The starting design is a nanobody that sits against a mostly loop-built surface of glutaredoxin from Porcincola intestinalis. All structures and changes in binding described here come from computation, with nothing measured.

Target: MKQVKAFILSGCPYCKKARLAYNELCENNASYREVPVDWILEDQQPDIADQYDYYYTPTMYVDEQKVYESHPGQTYEEIRDEVEKVLKAALA

Starting nanobody: EVQLVESGGGLVQAGGSLRLSCAASGSTSDVRYIGWYRQAPGKQRVVVASISIYGKIRYSNSVKGRFTISRDNAKNTVYLQMNSLKPEDTAVYYCWLLSFKGVNYWGQGTQVTVSS

Co-folded model of the target and the binder:
Amino acid sequence: MKQVKAFILSGCPYCKKARLAYNELCENNASYREVPVDWILEDQQPDIADQYDYYYTPTMYVDEQKVYESHPGQTYEEIRDEVEKVLKAALA
Amino acid sequence: EVQLVESGGGLVQAGGSLRLSCAASGSTSDVRYIGWYRQAPGKQRVVVASISIYGKIRYSNSVKGRFTISRDNAKNTVYLQMNSLKPEDTAVYYCWLLSFKGVNYWGQGTQVTVSS
């Protein structure tokens, strides 16, 4: 089972939506709860975040490969679909 | 609000060098990244180089070893030294700033043309 790293910023609206989407997905599918997800606050752990090549938050890696990087204008449903792709990639 | 003004673009022969400058003004306390993007004709704007507020410098693979990004905090200015220029470096170069709030700021762009 692969590990997920999710880079976020304090006060980021898309990061809040991604966390809510993660909770919804895990409530509706027990397999997703087993994926190890490390939620990393860039503003608290800049030394870790600086090792990764992203600009926008949230950004999610599966075993060090970027799977999702946020962009402006995403809806909750679009963010949820992306988070689900990340969880599926970790389970594959 | 942030204003970014580029200078230093122009026409240069392959193998030559150019130095771009970007002066930043306005409310710059919220800066998370500052750097350079470029846009070739018919292509998407892509990152060239960046400096994070934490001090990390990144380069795209296509320019690594040839371009050097630097900043002068006292002058609130960022530079891009471009050496060993190739025709594929021809593009409009944009100074870019990303805030902690996720807001992008762009300069007007400066044309760099590299003749073969």
């Amino acid at each position: 089972m692969k590990q997920v790293k999710a880079f976020i910023l304090s006060g980021c609206p898309y990061c809040k939506k991604a966390r809510l989407a993660y909770n919804e997905l895990c409530e509706n599918n027990a397999s997703y709860r087993e994926v190890p997800v490390d939620w990393i606050l860039e503003d608290q752990q800049p030394d870790i975040a600086d090792q990764y090549d992203y600009y926008y938050t949230p950004t999610m890696y599966v075993d060090e490969q970027k799977v999702y990087e946020s962009h402006p204008g995403q809806t909750y449903e679009e963010i949820r679909d992306e988070v689900e792709k990340v969880l599926k990639a970790a389970l594959a | 609000e942030v204003q970014l003004v580029e200078s230093g673009g122009g026409l240069v022969q392959a193998g030559g060098s150019l130095r771009l400058s970007c002066a930043a003004s306005g409310s710059t306390s919220d800066v998370r990244y500052i750097g350079w993007y470029r846009q070739a004709p018919g292509k998407q704007r892509v990152v060239v180089a960046s400096i994070s507020i934490y001090g990390k410098i990144r380069y795209s693979n296509s320019v690594k070893g040839r371009f050097t990004i630097s900043r002068d905090n006292a002058k609130n200015t960022v530079y891009l030294q471009m050496n060993s220029l190739k025709p594929e470096d021809t593009a409009v170069y944009y100074c870019w700033l990303l805030s902690f709030k996720g807001v992008n700021y762009w300069g007007q762009g400066t044309q760099v043309t590299v003749s073969s």

Residues are numbered sequentially along each chain, without an antibody numbering scheme. The binder surrounds the target's Y55 with Y33 from CDR1, framework V47, S50 from CDR2, and W96 and L98 from CDR3. Elsewhere, CDR2 meets the target's acidic E42, D50 and D53, while CDR3 reaches its L9 and Y56. Each round applies swaps to the best design so far, the parent sequence.

Round 1 pairs R32Y in CDR1 with Y54Q in CDR2, and comes out far behind in the prediction. The binder's R32 had touched the target's L9, salt-bridged to E42 and hydrogen-bonded to the Y55 backbone, while the binder's Y54 had hydrogen-bonded to E42 and rested on P46. The variant has no reliable placement, perhaps because both partners of E42 change at once.

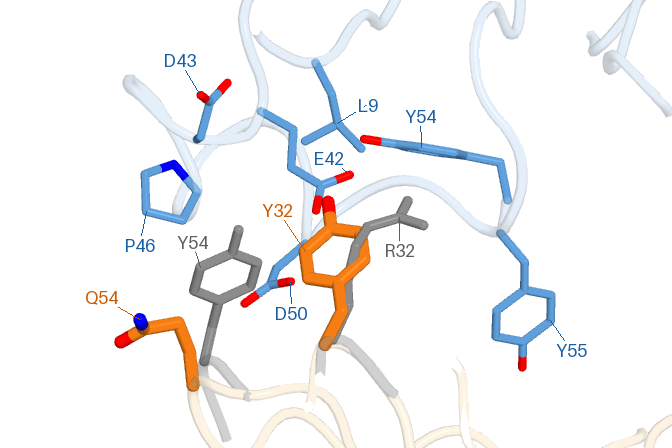
R32Y and Y54Q laid onto the parent's pose near target L9, E42, P46 and Y55, with old side chains gray, new ones orange and target residues blue. Dashes in these pictures mark polar contacts in a single prediction; the text goes by what most predictions agree on, which may be fewer bonds.

Round 2 tries R58A in CDR2, and the modelled interaction gets much weaker. The arginine had lain against the target's D53 and hydrogen-bonded to its Y52 backbone. Alanine lacks the reach and polar groups for that job, which may be why no convincing complex forms.

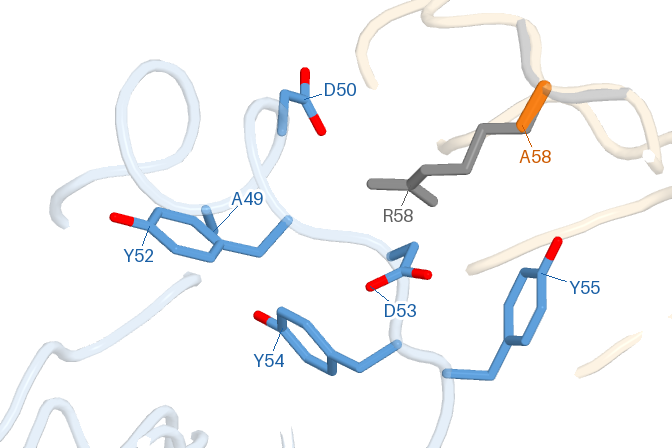
R58A laid onto the parent's pose near target Y52, D53 and Y55.

Round 3 combines Y33H, Y54R and K101R, giving a better predicted binder. H33 keeps the contact with the target's Y55, and R101 in CDR3, like the lysine, has no lasting partner. R54 still touches the target's P46 but replaces a hydrogen bond with salt bridges to E42 and D50. The binder's R58 also gains a salt bridge to D53, and K56 a hydrogen bond to the D50 backbone. Better charge matching is a plausible cause, though no swap is isolated. All three carry forward.

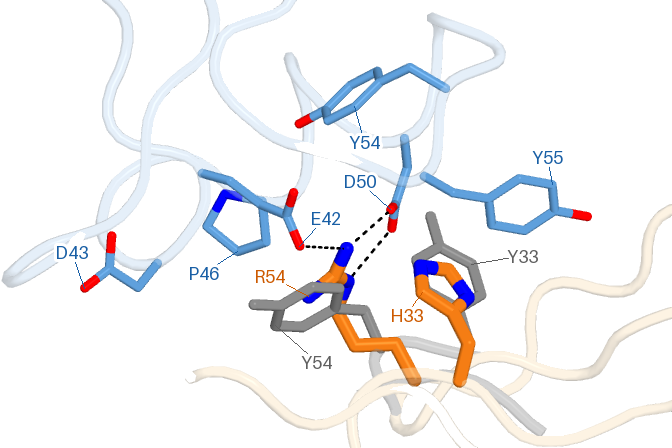
Y54R and Y33H near target E42, P46, D50 and Y55.

In round 4, K56D, L98I and F100Y together are predicted to be very harmful, and the binder loses any dependable pose. K56 had contacted the target's D50, L98 its Y55 and Y56, and F100 its L9. An aspartate beside D50 could be repelled, but the two CDR3 swaps may also disturb the packing.

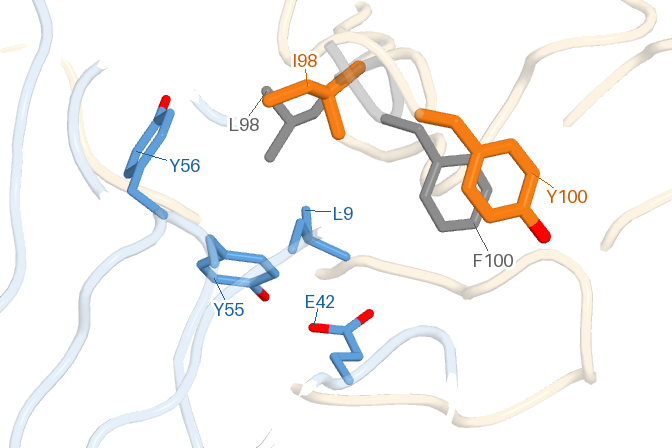
F100Y and L98I laid onto the parent's pose near target L9, Y55 and Y56.

Round 5 brings G102S and N104E to CDR3, and the pair comes out ahead in the prediction. Serine touches the target's Y14, where glycine had no regular contact. The longer glutamate preserves asparagine's packing and hydrogen bond with the target's Y56 and also reaches P72. Together they seem to widen the interface, and both join the parent sequence.

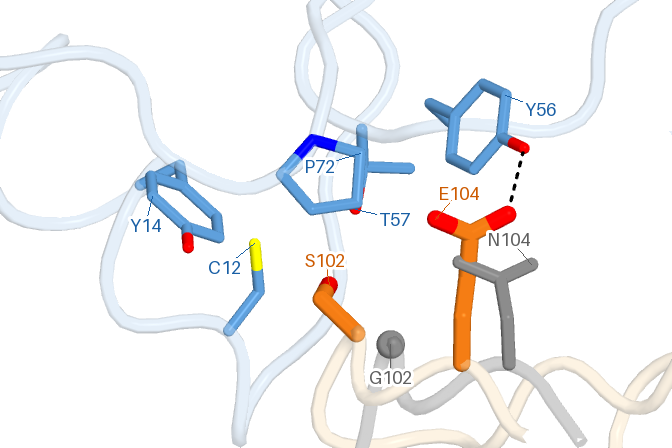
N104E and G102S near target Y14, Y56 and P72.

Round 6, with R58N and E104Y, is far inferior by the score. The binder gives up R58's salt bridge to the target's D53 and E104's fit against Y56 and P72, and it cannot be placed with confidence. Asparagine may be too short and tyrosine too bulky, but their effects cannot be separated.

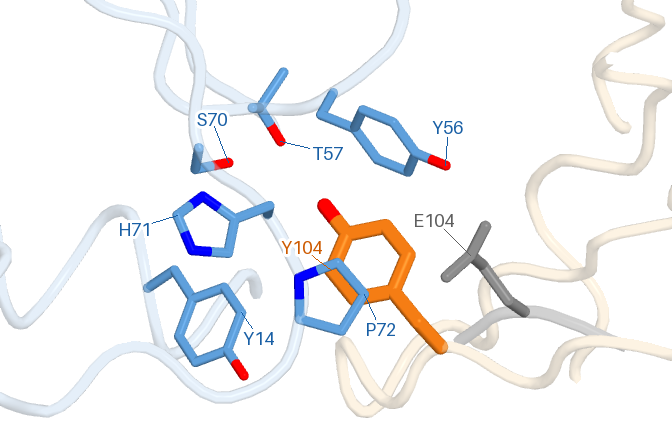
E104Y near target Y56, H71 and P72.

Round 7 makes the single swap R54K, yielding a poorer predicted binder. Arginine had bridged the target's E42 and D50, whereas lysine only grazes P46, and the binder's K56 loses contacts too. Positive charge alone appears insufficient: arginine's broad guanidinium group is probably better at engaging both carboxylates.

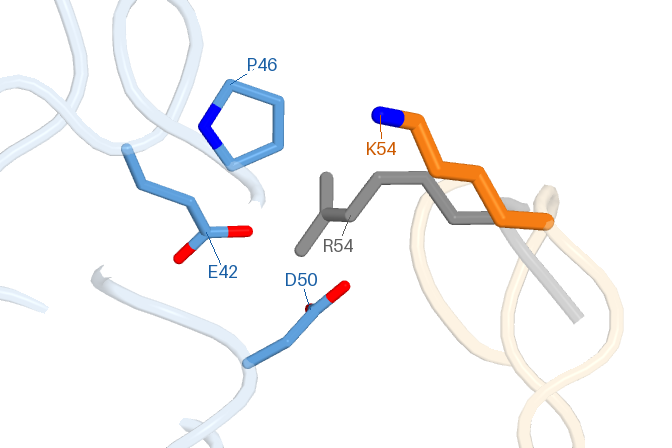
R54K near target E42, P46 and D50.

With H33S and K56M in round 8, the modelled interaction weakens sharply. Serine loses histidine's contact with the target's Y55. Methionine still lies against the target's D50 but cannot make lysine's hydrogen bonds to the D50 and Y52 backbone. The binder's S50 and L98 also lose interactions with Y55, suggesting a loosened pocket.

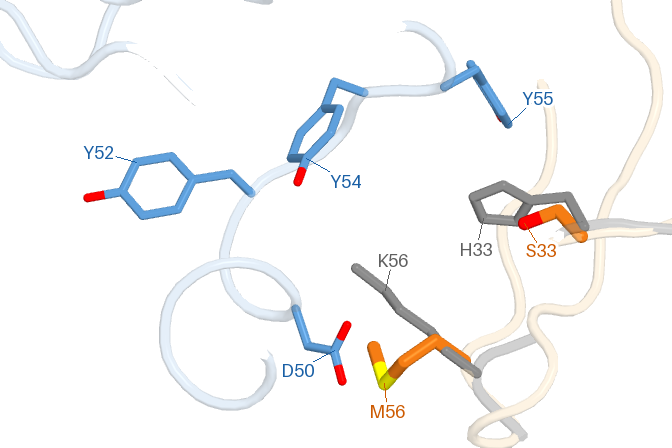
K56M and H33S near target D50, Y52 and Y55.

Round 9 tests R32I, which falls far behind in the prediction and has no trustworthy pose. Isoleucine might suit the target's hydrophobic L9, but its side chain can neither pair with E42 nor hydrogen-bond to the Y55 backbone. Those polar links look important, and their loss could also account for round 1.

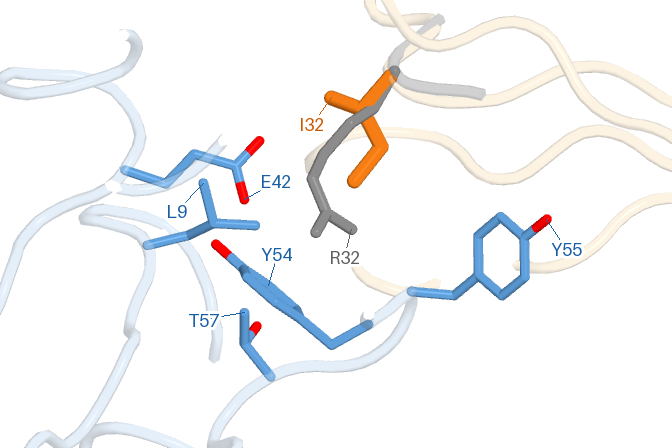
R32I laid onto the parent's pose near target L9, E42 and Y55.

Round 10 joins F100L with S102H and produces a much poorer predicted binder. Histidine spreads beyond the target's Y14 to Y56, S70 and H71 and hydrogen-bonds to the T57 backbone, while leucine only brushes L9, where phenylalanine had packed. The added contacts may not repay that loss, or histidine itself may strain the loop.

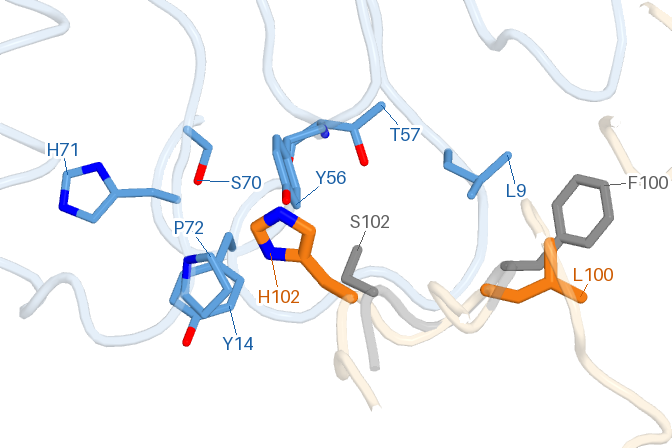
S102H and F100L near target L9, Y14, Y56, T57 and H71.

Round 11 introduces S99N in CDR3, which is predicted to be helpful. Neither residue holds a consistent contact with the target, so the contacts leave the gain unexplained. An effect on loop shape is one possibility. N99 stays in the parent sequence.

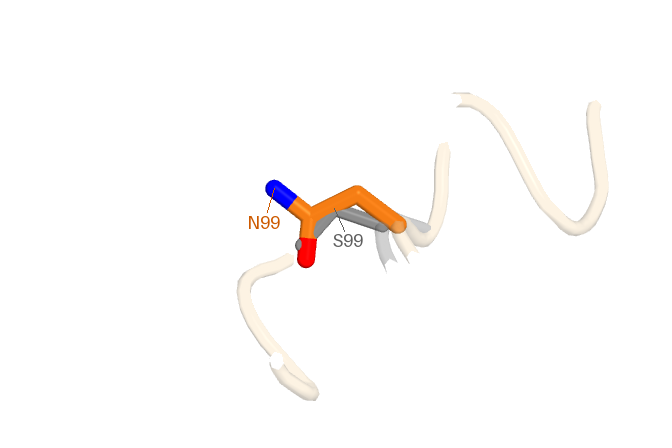
S99N, with no target residue close enough to be drawn.

Round 12 combines S50V, F100I and S102Y, and is greatly inferior by the score. In the current parent, S50 hydrogen-bonds to the target's Y55, F100 rests on L9, and S102 fits against C12 and Y14 while hydrogen-bonding to T57. The variant finds no clear pose. Valine removes a hydroxyl, isoleucine removes a ring and tyrosine adds bulk, and any of these could be responsible.

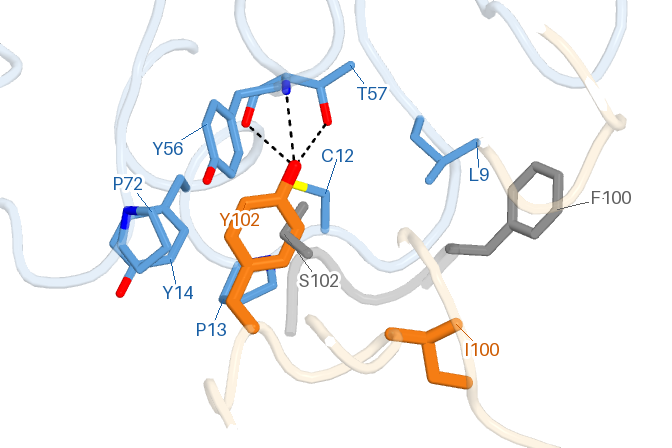
S102Y and F100I near target L9, C12, Y14 and T57.

L98Y and S102I, in round 13, make the modelled interaction considerably weaker. Y98 retains contact with the target's Y56 but loses Y55. I102 adds packing on the target's L9 but drops the T57 hydrogen bond. The binder's Y37 and W96 pick up Y56 while K56 loses its salt bridge to D53, so the larger side chains appear to shift the whole fit.

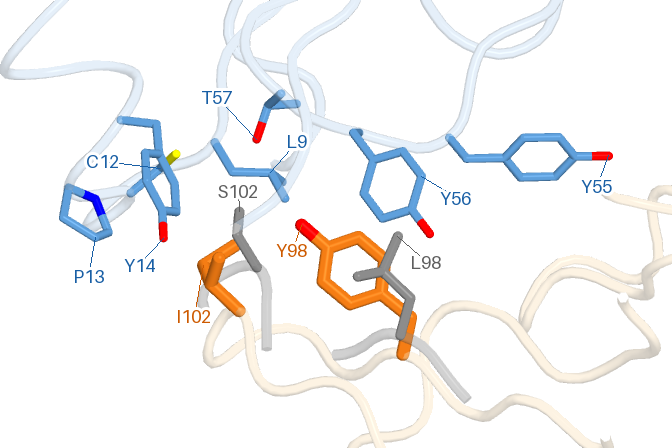
S102I and L98Y near target L9, C12, Y14, Y55 and Y56.

Round 14 pairs R32N with K56R, and the prediction puts it far behind, without a credible complex. Asparagine removes the binder's salt bridge to the target's E42. Arginine keeps the charge K56 offered to D53, though it may fit the nearby backbone differently. Given round 9, losing R32 could be explanation enough.

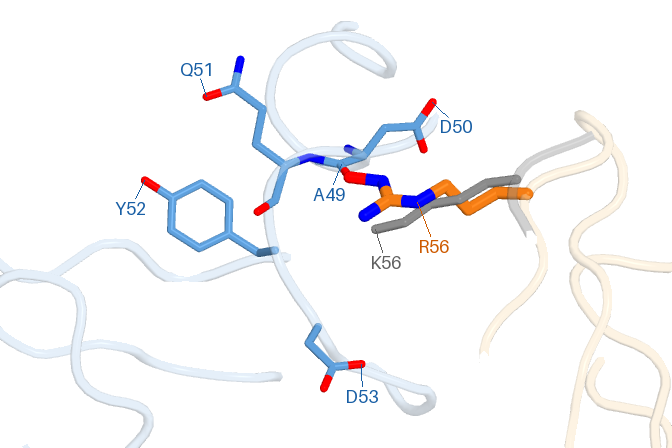
K56R near target D50, Y52 and D53.

In round 15, S102K alone is predicted to be severely harmful, leaving the binder's position uncertain. Serine had tucked against the target's C12 and Y14 and hydrogen-bonded to T57. A long, charged side chain probably finds neither room nor an acidic partner there.

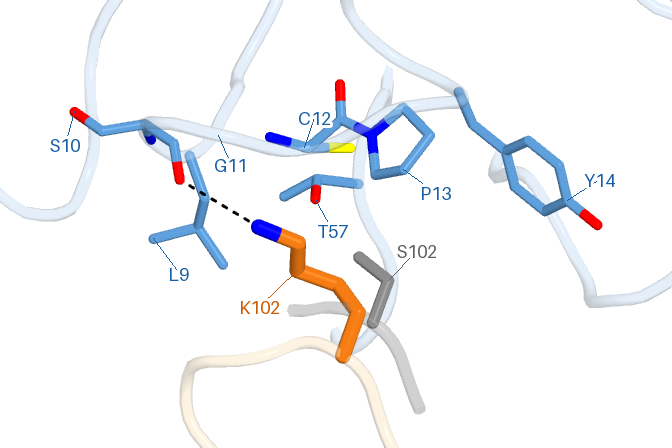
S102K near target C12, Y14 and T57.

Round 16 makes R101S, a poorer predicted binder. Arginine had only skimmed the target's G11, C12 and P13, and serine still skims G11 and P13. Farther away, the binder's K56 loses its hydrogen bond to the Y52 backbone. These small differences do not clearly explain the decline.

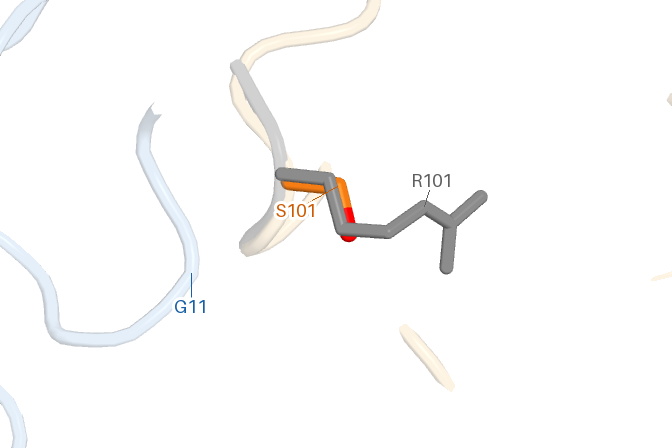
R101S near target G11.

Round 17 groups R58P, L98I and R101K, and is much inferior by the score. Proline keeps contact with the target's Y55 but loses the D53 salt bridge and a hydrogen bond to the target's Y54 backbone. I98 and the binder's S50 both lose Y55, while K101 stays peripheral. The damage probably centres on the grip around D53 and Y55.

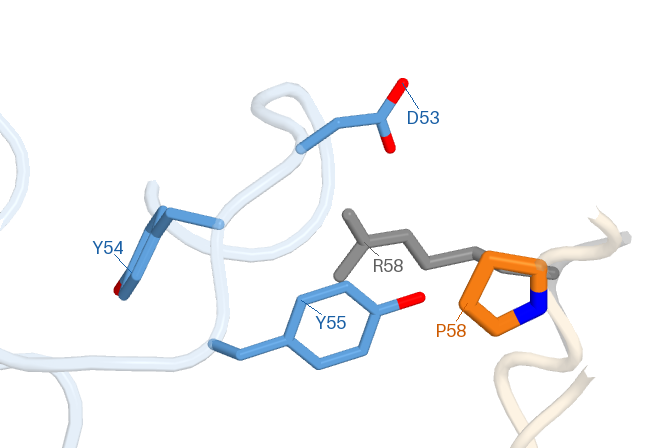
R58P near target D53, Y54 and Y55.

For round 18, R58Y and S102D greatly weaken the modelled interaction, and no pose is well supported. Tyrosine cannot replace arginine's charge opposite the target's D53, and aspartate brings a charge to serine's snug site by C12 and Y14. Either might be enough.

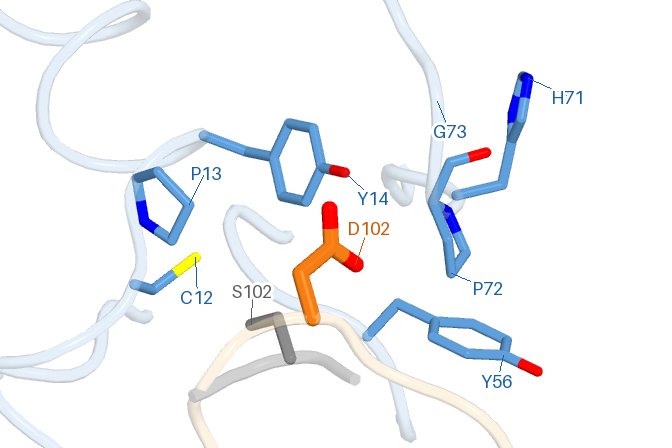
S102D laid onto the parent's pose near target C12, P13 and Y14.

Round 19 tries S50N with S102L, which comes out far behind in the prediction. N50 preserves both the packing and the hydrogen bond with the target's Y55. L102 touches the target's C12 and T57 but loses Y14 and the T57 hydrogen bond. The binder's V47, R54 and R58 also shed contacts, hinting that the extra bulk at one or both sites unsettles the pose.

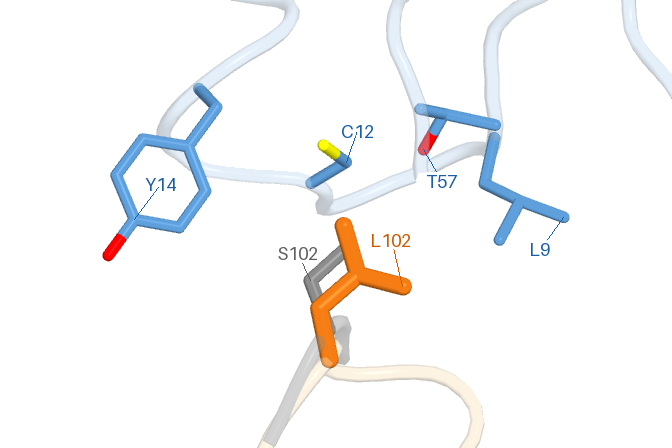
S102L near target L9, C12, Y14 and T57.

The best design is the one from round 11, carrying Y33H, Y54R, S99N, K101R, G102S and N104E. It is a far better predicted binder than the start, with a confidently modelled interface.

Final nanobody: EVQLVESGGGLVQAGGSLRLSCAASGSTSDVRHIGWYRQAPGKQRVVVASISIRGKIRYSNSVKGRFTISRDNAKNTVYLQMNSLKPEDTAVYYCWLLNFRSVEYWGQGTQVTVSS

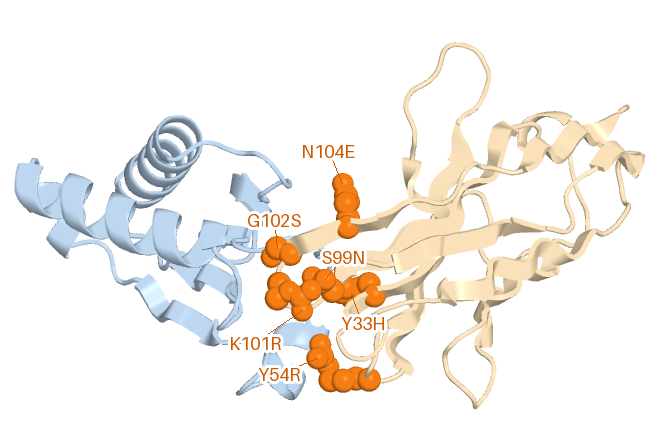
The final complex, with the target pale blue, the binder pale orange and side chains that differ from the start as orange spheres.

For this target, the predictions favor long, positive side chains facing the acidic E42, D50 and D53. Single swaps support arginine at binder positions 32, 54 and 58, where even lysine falls short at 54. K56 complements them by bonding to the target's backbone and D53.

They also favor a close fit around the target's Y55 and Y56, supplied by the binder's H33, V47, S50, W96, L98 and E104, with aromatic F100 against the target's L9. Evidence for these individual choices is thinner, since they were changed only in combination or not at all. Binder position 102 appears to want a small hydroxyl-bearing side chain beside the target's C12, Y14 and T57, and N99 and R101 are preferred over serine for unclear reasons. The changes to avoid, by these predictions, are removing the arginines, loosening the pocket around the target's Y55, and putting bulk or charge at position 102.